Biochemist: An arginine stands among leucines on a helix of our target, the bacterial ribonuclease VapC.

Target sequence: MANTAIHLDTCFLIRALVPGTEQDRRLRQWLREGQPLCMTSIAWTEFLCGPLKPEELVLAEQIVTVRIDYSEQDARRAAEFFNATGRRRGTLADCMIAASARERGAALVTMNVQDFQCFESFGLKLA

Starting minibinder, 64 residues: MRRRKRREYYREARKIAKELNEIPPKNKGISQEERFDLLRALLSEVEKEFFKDDDDFFRRRRWR

Predicted complex (target, then binder):
């Protein structure tokens, strides 16, 4: 959907920087279309924590033109997601990423679709 | 010493990216994809110059 905002998660961005992957091809299509690409501060933090080469960081900064601050409304939604999906240890970051996308009507792009499927019934769009 | 090389490379890489983003649109501009490809190519050449005698240049790492 060209008019729907796109939120990337960390794993997708990592793979998109590898030439020849499916994620690389999807990224290139969005770049050709001029589609703004977004990441939550949670996903961006996770990316920055990786063993990045300086080249990778500069490229990622060029690609992800919208880096989204985490709001009080995002926090409340993430808590609702967490509480509604079993309060499972280790899922809080996924809840936060999903909540941020949901609150903005954005589509979340991830390689770990199975980790986010539970949020679709609560309004999360997956692309 | 390697930390200083990485900081210097990063500074130059960001400078190149900034300069590319300032290219005027007199040829209808360049697309975001073209800008990305050009940046990747230029950074690859700069990386070679900064690290051409450094074994760490050839031990690239990816997480996950």
């Amino acid at each position: 959907m060209a008019n729907t905002a796109i939120h990337l998660d960390t794993c997708f961005l990592i793979r998109a920087l590898v030439p020849g992957t499916e994620q690389d091809r999807r990224l290139r299509q969005w770049l050709r279309e001029g589609q703004p690409l977004c990441m939550t501060s949670i996903a961006w933090t996770e990316f920055l924590c990786g063993p990045l080469k300086p080249e990778e960081l500069v490229l990622a900064e060029q690609i992800v033109t919208v880096r989204i601050d985490y709001s009080e409304q995002d926090a409340r939604r993430a808590a609702e997601f967490f509480n509604a999906t079993g309060r499972r240890r280790g899922t809080l970051a996924d809840c936060m990423i999903a909540a941020s996308a949901r609150e903005r009507g954005a589509a979340l792009v991830t390689m770990n679709v199975q980790d986010f499927q539970c949020f679709e019934s609560f309004g999360l769009k997956l692309a | 010493m390697r930390r200083r090389k990485r900081r210097e490379y990063y500074r130059e890489a960001r400078k190149i990216a900034k300069e590319l983003n300032e290219i005027p649109p007199k040829n209808k501009g360049i697309s975001q994809e073209e800008r990305f490809d050009l940046l990747r190519a230029l950074l690859s050449e700069v990386e070679k110059e900064f690290f051409k005698d450094d074994d760490d240049f050839f031990r690239r790492r990816r997480w996950r």

Structural biologist: Every structure and outcome here is a computed prediction, plausible but unmeasured.

Biochemist: Your verdict on the binder substitution F36Y: tighter, looser or the same?

Structural biologist: Tighter, as predicted, making it the current lead. The starting binder has no reliable placement, whereas Tyr36, on binder helix 2, nestles against target Leu27, Arg28, Leu31, Leu59 and Ile63. A hydroxyl-tipped ring may suit this greasy patch with its polar rim.

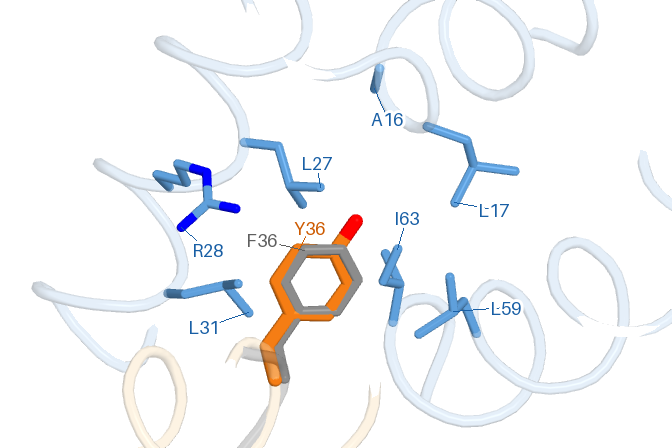
F36Y, old side chain gray and new orange, with target residues including Leu27, Arg28 and Leu59 in blue. Only one of the repeated predictions is pictured each time, with dashes for its possible hydrogen bonds; the text counts only contacts that most of the models share.

Biochemist: Suppose I order Y10L, R35F and F57Y together. Better or worse binding?

Structural biologist: Far worse; no convincing complex is predicted. In the current lead, Tyr10 touches target Pro54, Leu57 and Val58, binder Phe57 meets that proline too, and binder Arg35 has no stable partner. The blame can't be apportioned.

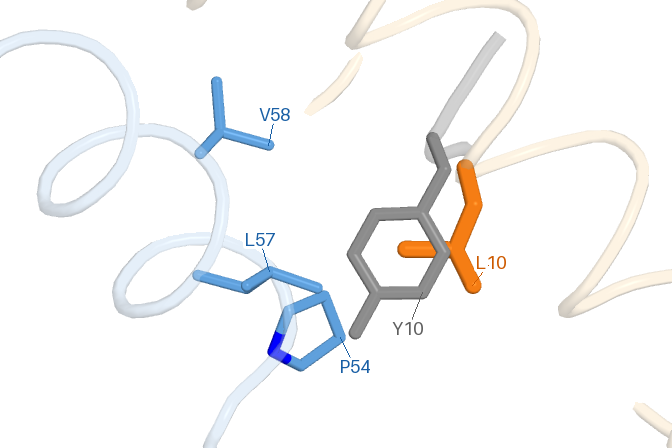
Y10L overlaid on the earlier pose, beside target Pro54, Leu57 and Val58.

Biochemist: Is Y10I with E47R worse than the current lead?

Structural biologist: No, it is predicted better, and both carry forward. Ile10 keeps target Pro54 and Leu57 but releases Val58. Arg47 turns a like-charge encounter with target Glu55 into a salt bridge, plausibly helping, though neither substitution is isolated. Binder Arg6 also gains a hydrogen bond to target Leu52's backbone.

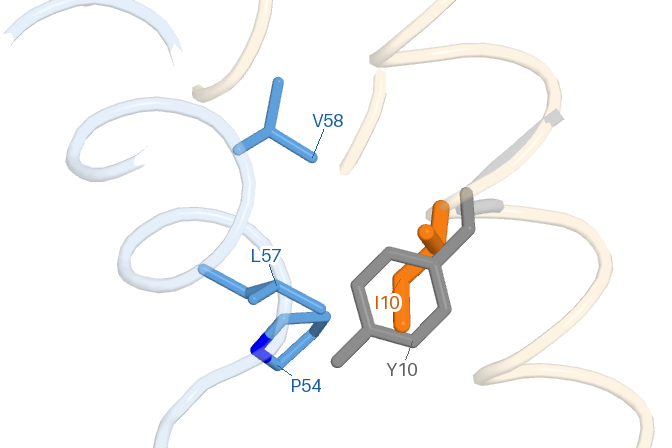
Y10I beside target Pro54, Leu57 and Val58.

Biochemist: I10M, R14A and D37K: tighter, looser or unchanged?

Structural biologist: Much looser in the model, without a dependable docking. Besides replacing binder Ile10, this removes the salt bridges from binder Arg14 to target Glu61 and binder Asp37 to target Arg28, which the new lysine might repel.

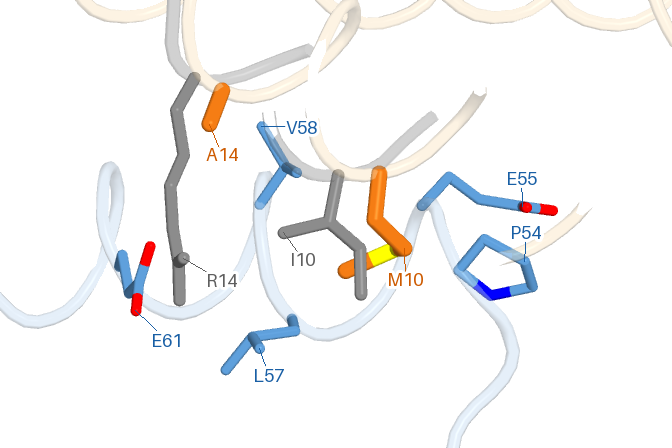
I10M and R14A near target Pro54, Leu57 and Glu61.

Biochemist: If I order D37L, should I expect better or worse binding?

Structural biologist: Neither; expect about the same, so the current lead stays. Leu37 trades the salt bridge with target Arg28 for packing, while binder Tyr36 loses that arginine. Binder Glu33 reaches target Leu31, and binder Arg40 swaps a hydrogen bond to target Leu17's backbone for a salt bridge with Asp24. These changes may cancel.

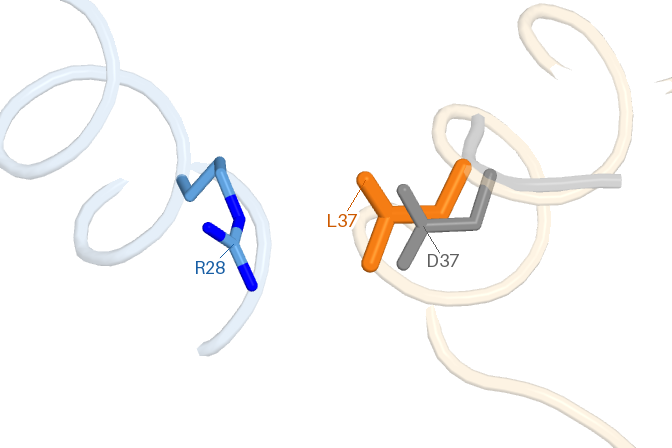
D37L beside target Arg28.

Biochemist: Does R14W with F51L bind worse?

Structural biologist: Yes, far worse by prediction, with no settled placement. Tryptophan cannot reproduce binder Arg14's salt bridge with target Glu61, and binder loop residue Phe51 gives up the ring that rests on target Pro54. Either could matter.

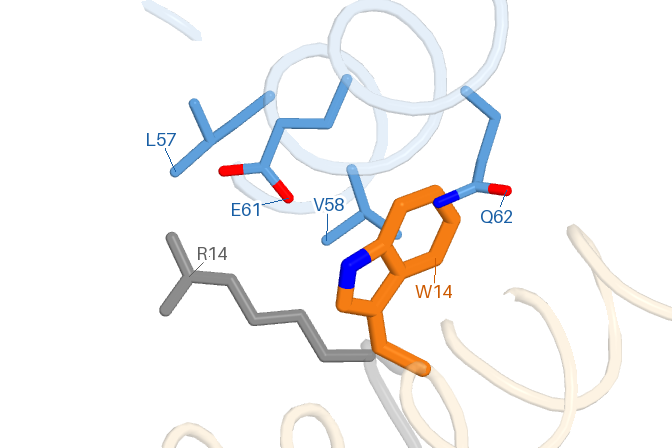
R14W overlaid on the earlier pose, near target Val58 and Glu61.

Biochemist: What's the verdict on E12I, Q32G and D37L?

Structural biologist: Tighter in the model; this becomes the current lead. Leu37 again lies against target Arg28, with the same shifts at binder Glu33 and Arg40. Gly32 only grazes target Leu31, where glutamine packs, and binder position 12 has no lasting contact either way. Since D37L alone is neutral, the other substitutions presumably contribute, but the contacts don't explain how.

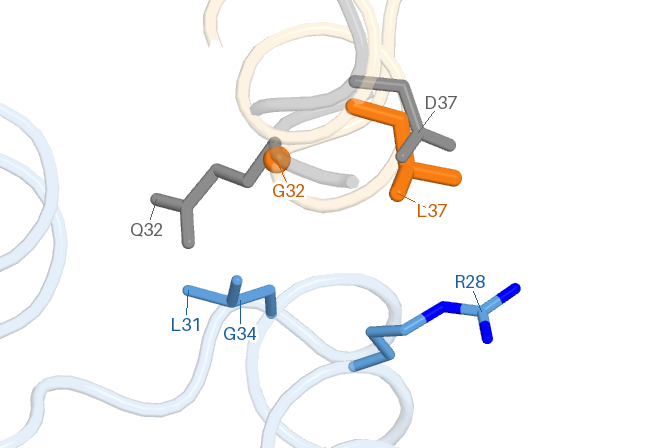
D37L and Q32G near target Arg28, Leu31 and Gly34.

Biochemist: Would ordering E33K, R40I and F58M get me better or worse binding?

Structural biologist: Far worse, with no credible complex predicted. Binder Glu33's salt bridges to target Arg28 and Arg32 go, as does binder Arg40's to target Asp24. Binder Phe58 has no regular contact, so I suspect the lost charge pairing.

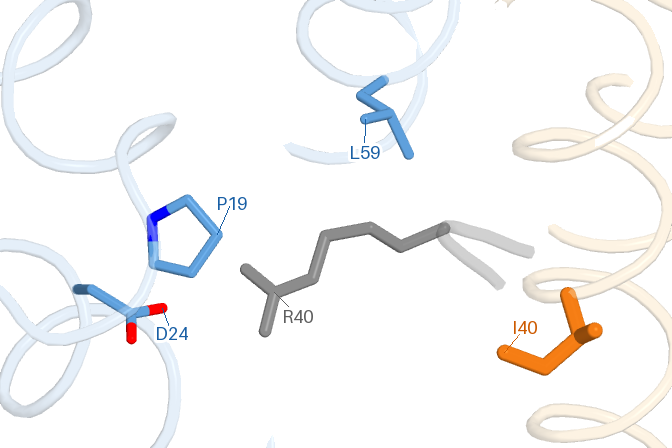
R40I overlaid on the earlier pose, near target Pro19, Asp24 and Leu59.

Biochemist: Is the Y36M, L39F, R40Q variant worse?

Structural biologist: Yes, predicted binding falls sharply and the placement becomes uncertain. All three original side chains touch target Leu59. Losing the tyrosine ring, crowding target Gln62 with phenylalanine, or breaking the bridge to target Asp24 could each hurt.

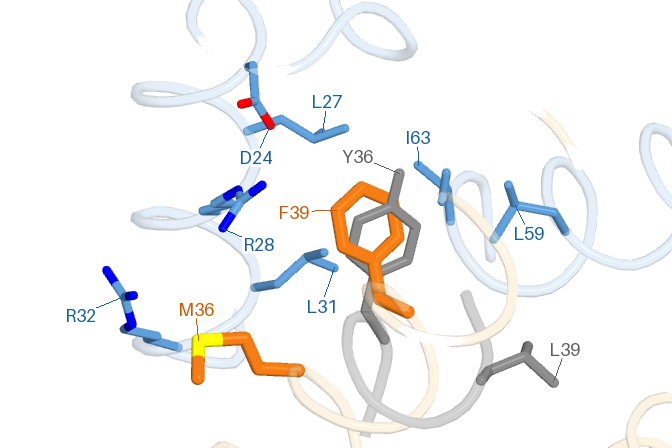
Y36M and L39F near target Leu27, Leu31 and Leu59.

Biochemist: Tighter, looser or the same for R6Y, Y36D and L43A?

Structural biologist: Much looser; the model finds no trustworthy fit. Asp36 would put charge among the target's leucines, probably at a cost. Alanine also shortens binder Leu43's reach toward target Glu55, Val58 and Leu59, and the arginine bonding to target Leu52 disappears.

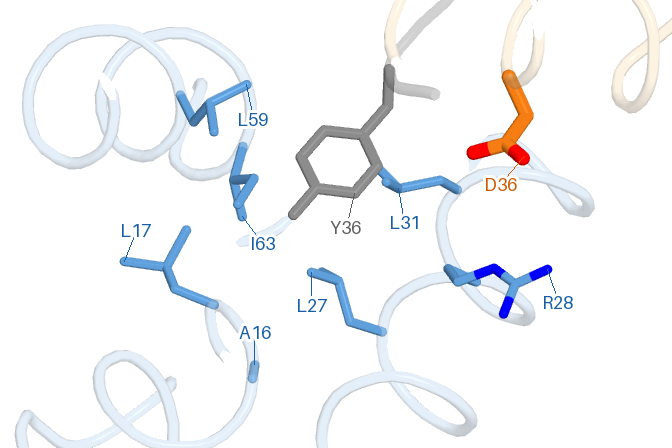
Y36D overlaid on the earlier pose, among target Leu27, Leu31 and Leu59.

Biochemist: I'm considering I10K, E33N and F58Q. Better or worse?

Structural biologist: Worse; predicted binding drops. Lys10 keeps target Pro54 but loses Leu57. Asn33 still touches target Arg28, Leu31 and Arg32, without the salt bridges, and binder position 58 stays unengaged. Both packing and charge may contribute.

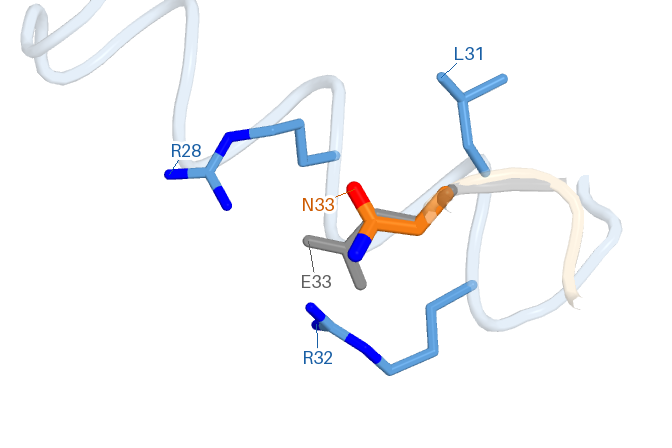
E33N beside target Arg28, Leu31 and Arg32.

Biochemist: Is R6W with I10L a weaker binder?

Structural biologist: Yes, it is predicted weaker. Trp6 spreads over target Leu52, Lys53 and Pro54 but lacks arginine's backbone hydrogen bond. Leu10 keeps isoleucine's partners, and binder Trp63 gains target Phe47. The added packing apparently can't offset the lost bond or altered branching.

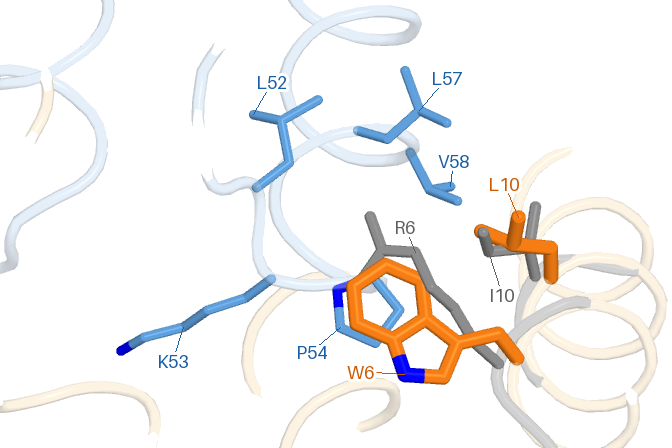
R6W and I10L near target Leu52, Pro54 and Leu57.

Biochemist: Your call on Y9L with K52A?

Structural biologist: Much looser, as modelled. Leu9 loses tyrosine's hold on target Pro54 and Glu55, while binder position 52 has no consistent partner either way. Binder Arg6, Ile10 and Ala13 lose their links to target Leu52, Leu57 and Val58 respectively. The first two pick up target Glu55, and binder Phe57 meets target Glu56, suggesting that helix 1 of the binder slips.

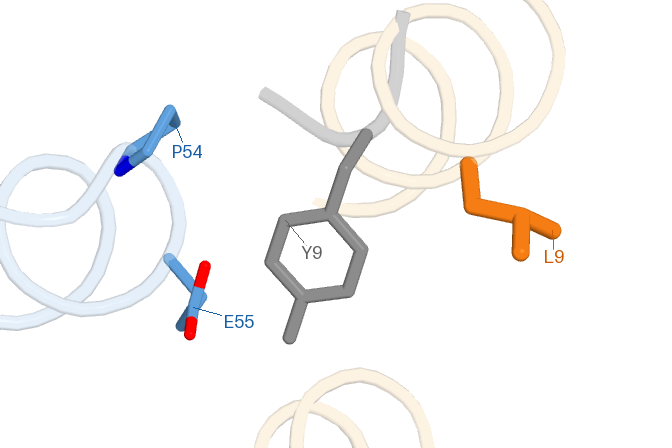
Y9L beside target Pro54 and Glu55.

Biochemist: Would S31T be a better or worse one to order?

Structural biologist: Neither; predicted binding is about equal, and the current lead stands. Binder Ser31, in a loop, only brushes target Arg32, so threonine's lack of contact probably costs little.

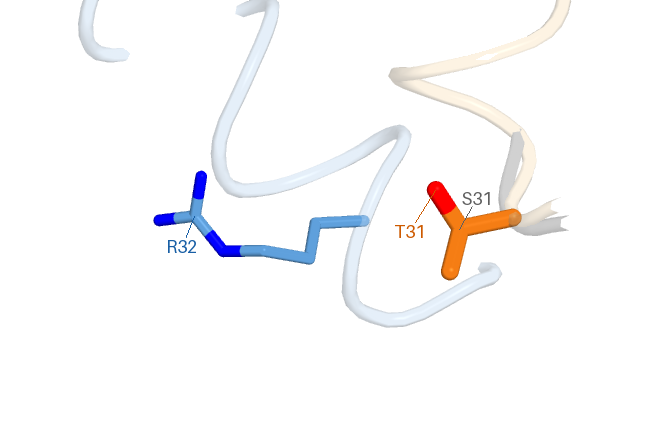
S31T near target Arg32.

Biochemist: Does A17Q bind worse than the current lead?

Structural biologist: Yes, by prediction. Binder Ala17 rests against target Gln62; glutamine hydrogen-bonds to it and to the backbone of target Val58, which it also packs against. However, binder Ile10 loses target Leu57, and binder Arg14 loses target Val58. The longer side chain may wedge the helices apart.

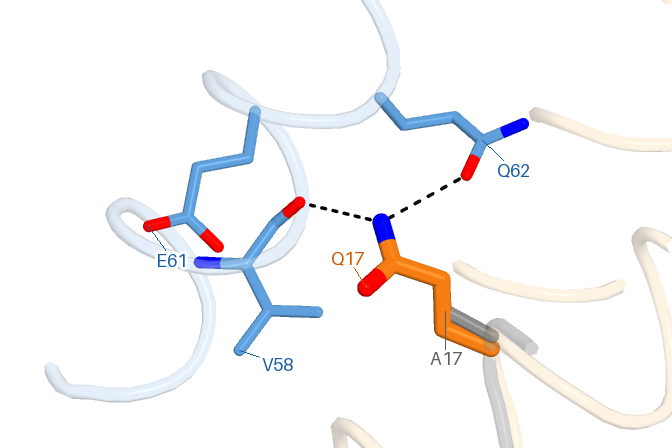
A17Q beside target Val58, Glu61 and Gln62.

Biochemist: E33R, Y36M and F58M: tighter, looser or the same?

Structural biologist: Much looser, with no well-defined complex predicted. Arg33 would face target Arg28 and Arg32 with like charge instead of bridging them, and Met36 removes the ring from the leucine patch. Both seem likelier causes than replacing the unengaged binder Phe58.

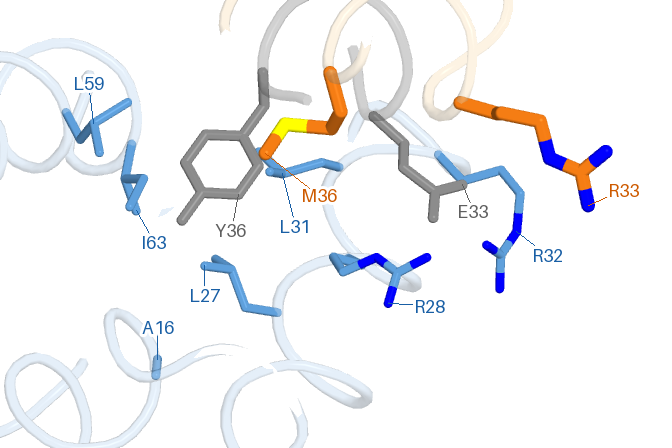
Y36M and E33R overlaid on the earlier pose, near target Arg28, Leu31 and Arg32.

Biochemist: And if I order R6K, Y9L and A13S, better or worse?

Structural biologist: Worse; expect binding to drop. Lys6 preserves the bond to target Leu52, and Ser13 still meets target Val58. Leu9 keeps target Pro54 but loses Glu55. That again suggests binder Tyr9 matters, though it is never changed alone.

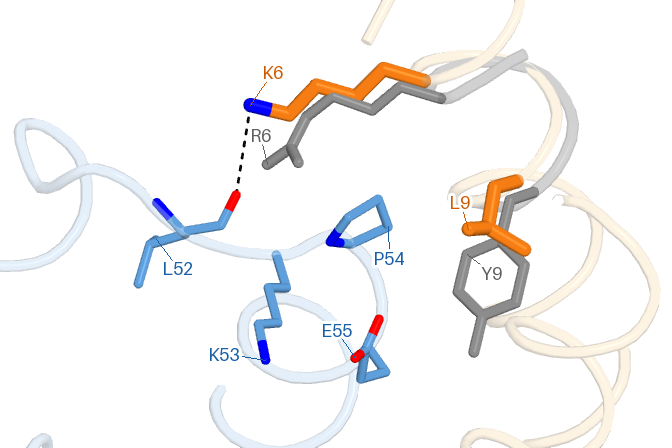
R6K and Y9L near target Leu52, Pro54 and Glu55.

Biochemist: Which design comes out best overall?

Structural biologist: The one carrying Y10I, E12I, Q32G, F36Y, D37L and E47R, predicted to bind far better than the start, with a confidently modelled interface.

Its sequence: MRRRKRREYIRIARKIAKELNEIPPKNKGISGEERYLLLRALLSEVRKEFFKDDDDFFRRRRWR

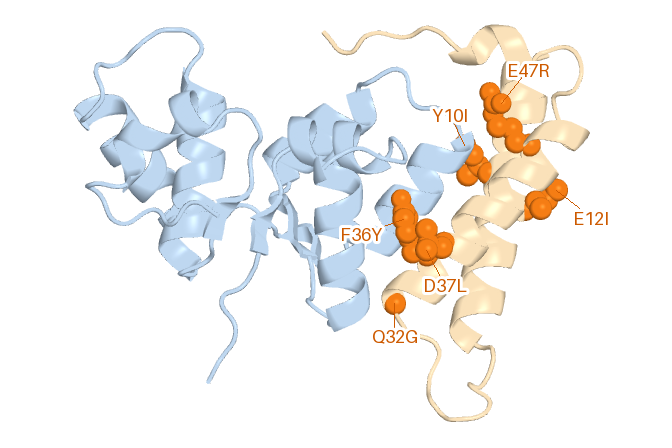
The final complex, target pale blue and binder pale orange, with substituted side chains as orange spheres.

Biochemist: So what does this target want?

Structural biologist: On binder helix 2, the predictions favor Tyr36 in the target's leucine patch, the only gain isolated to one substitution, with aliphatic Leu39 and Leu43 against target Leu59. Around these, they favor complementary charges: Glu33 for target Arg28 and Arg32, Arg40 for target Asp24, and Arg47 for target Glu55.

On binder helix 1, they favor a hydrogen-bond donor at position 6, aromatic Tyr9 and branched Ile10 over target Pro54, Arg14 opposite target Glu61, and a small residue at 17. Binder Asn21, Arg61 and Trp63 also make contacts but are never varied.

Most of these preferences are inferred from grouped substitutions. They argue against reversing paired charges, putting charge into the leucine patch, and adding bulk that wins new contacts at its neighbors' expense.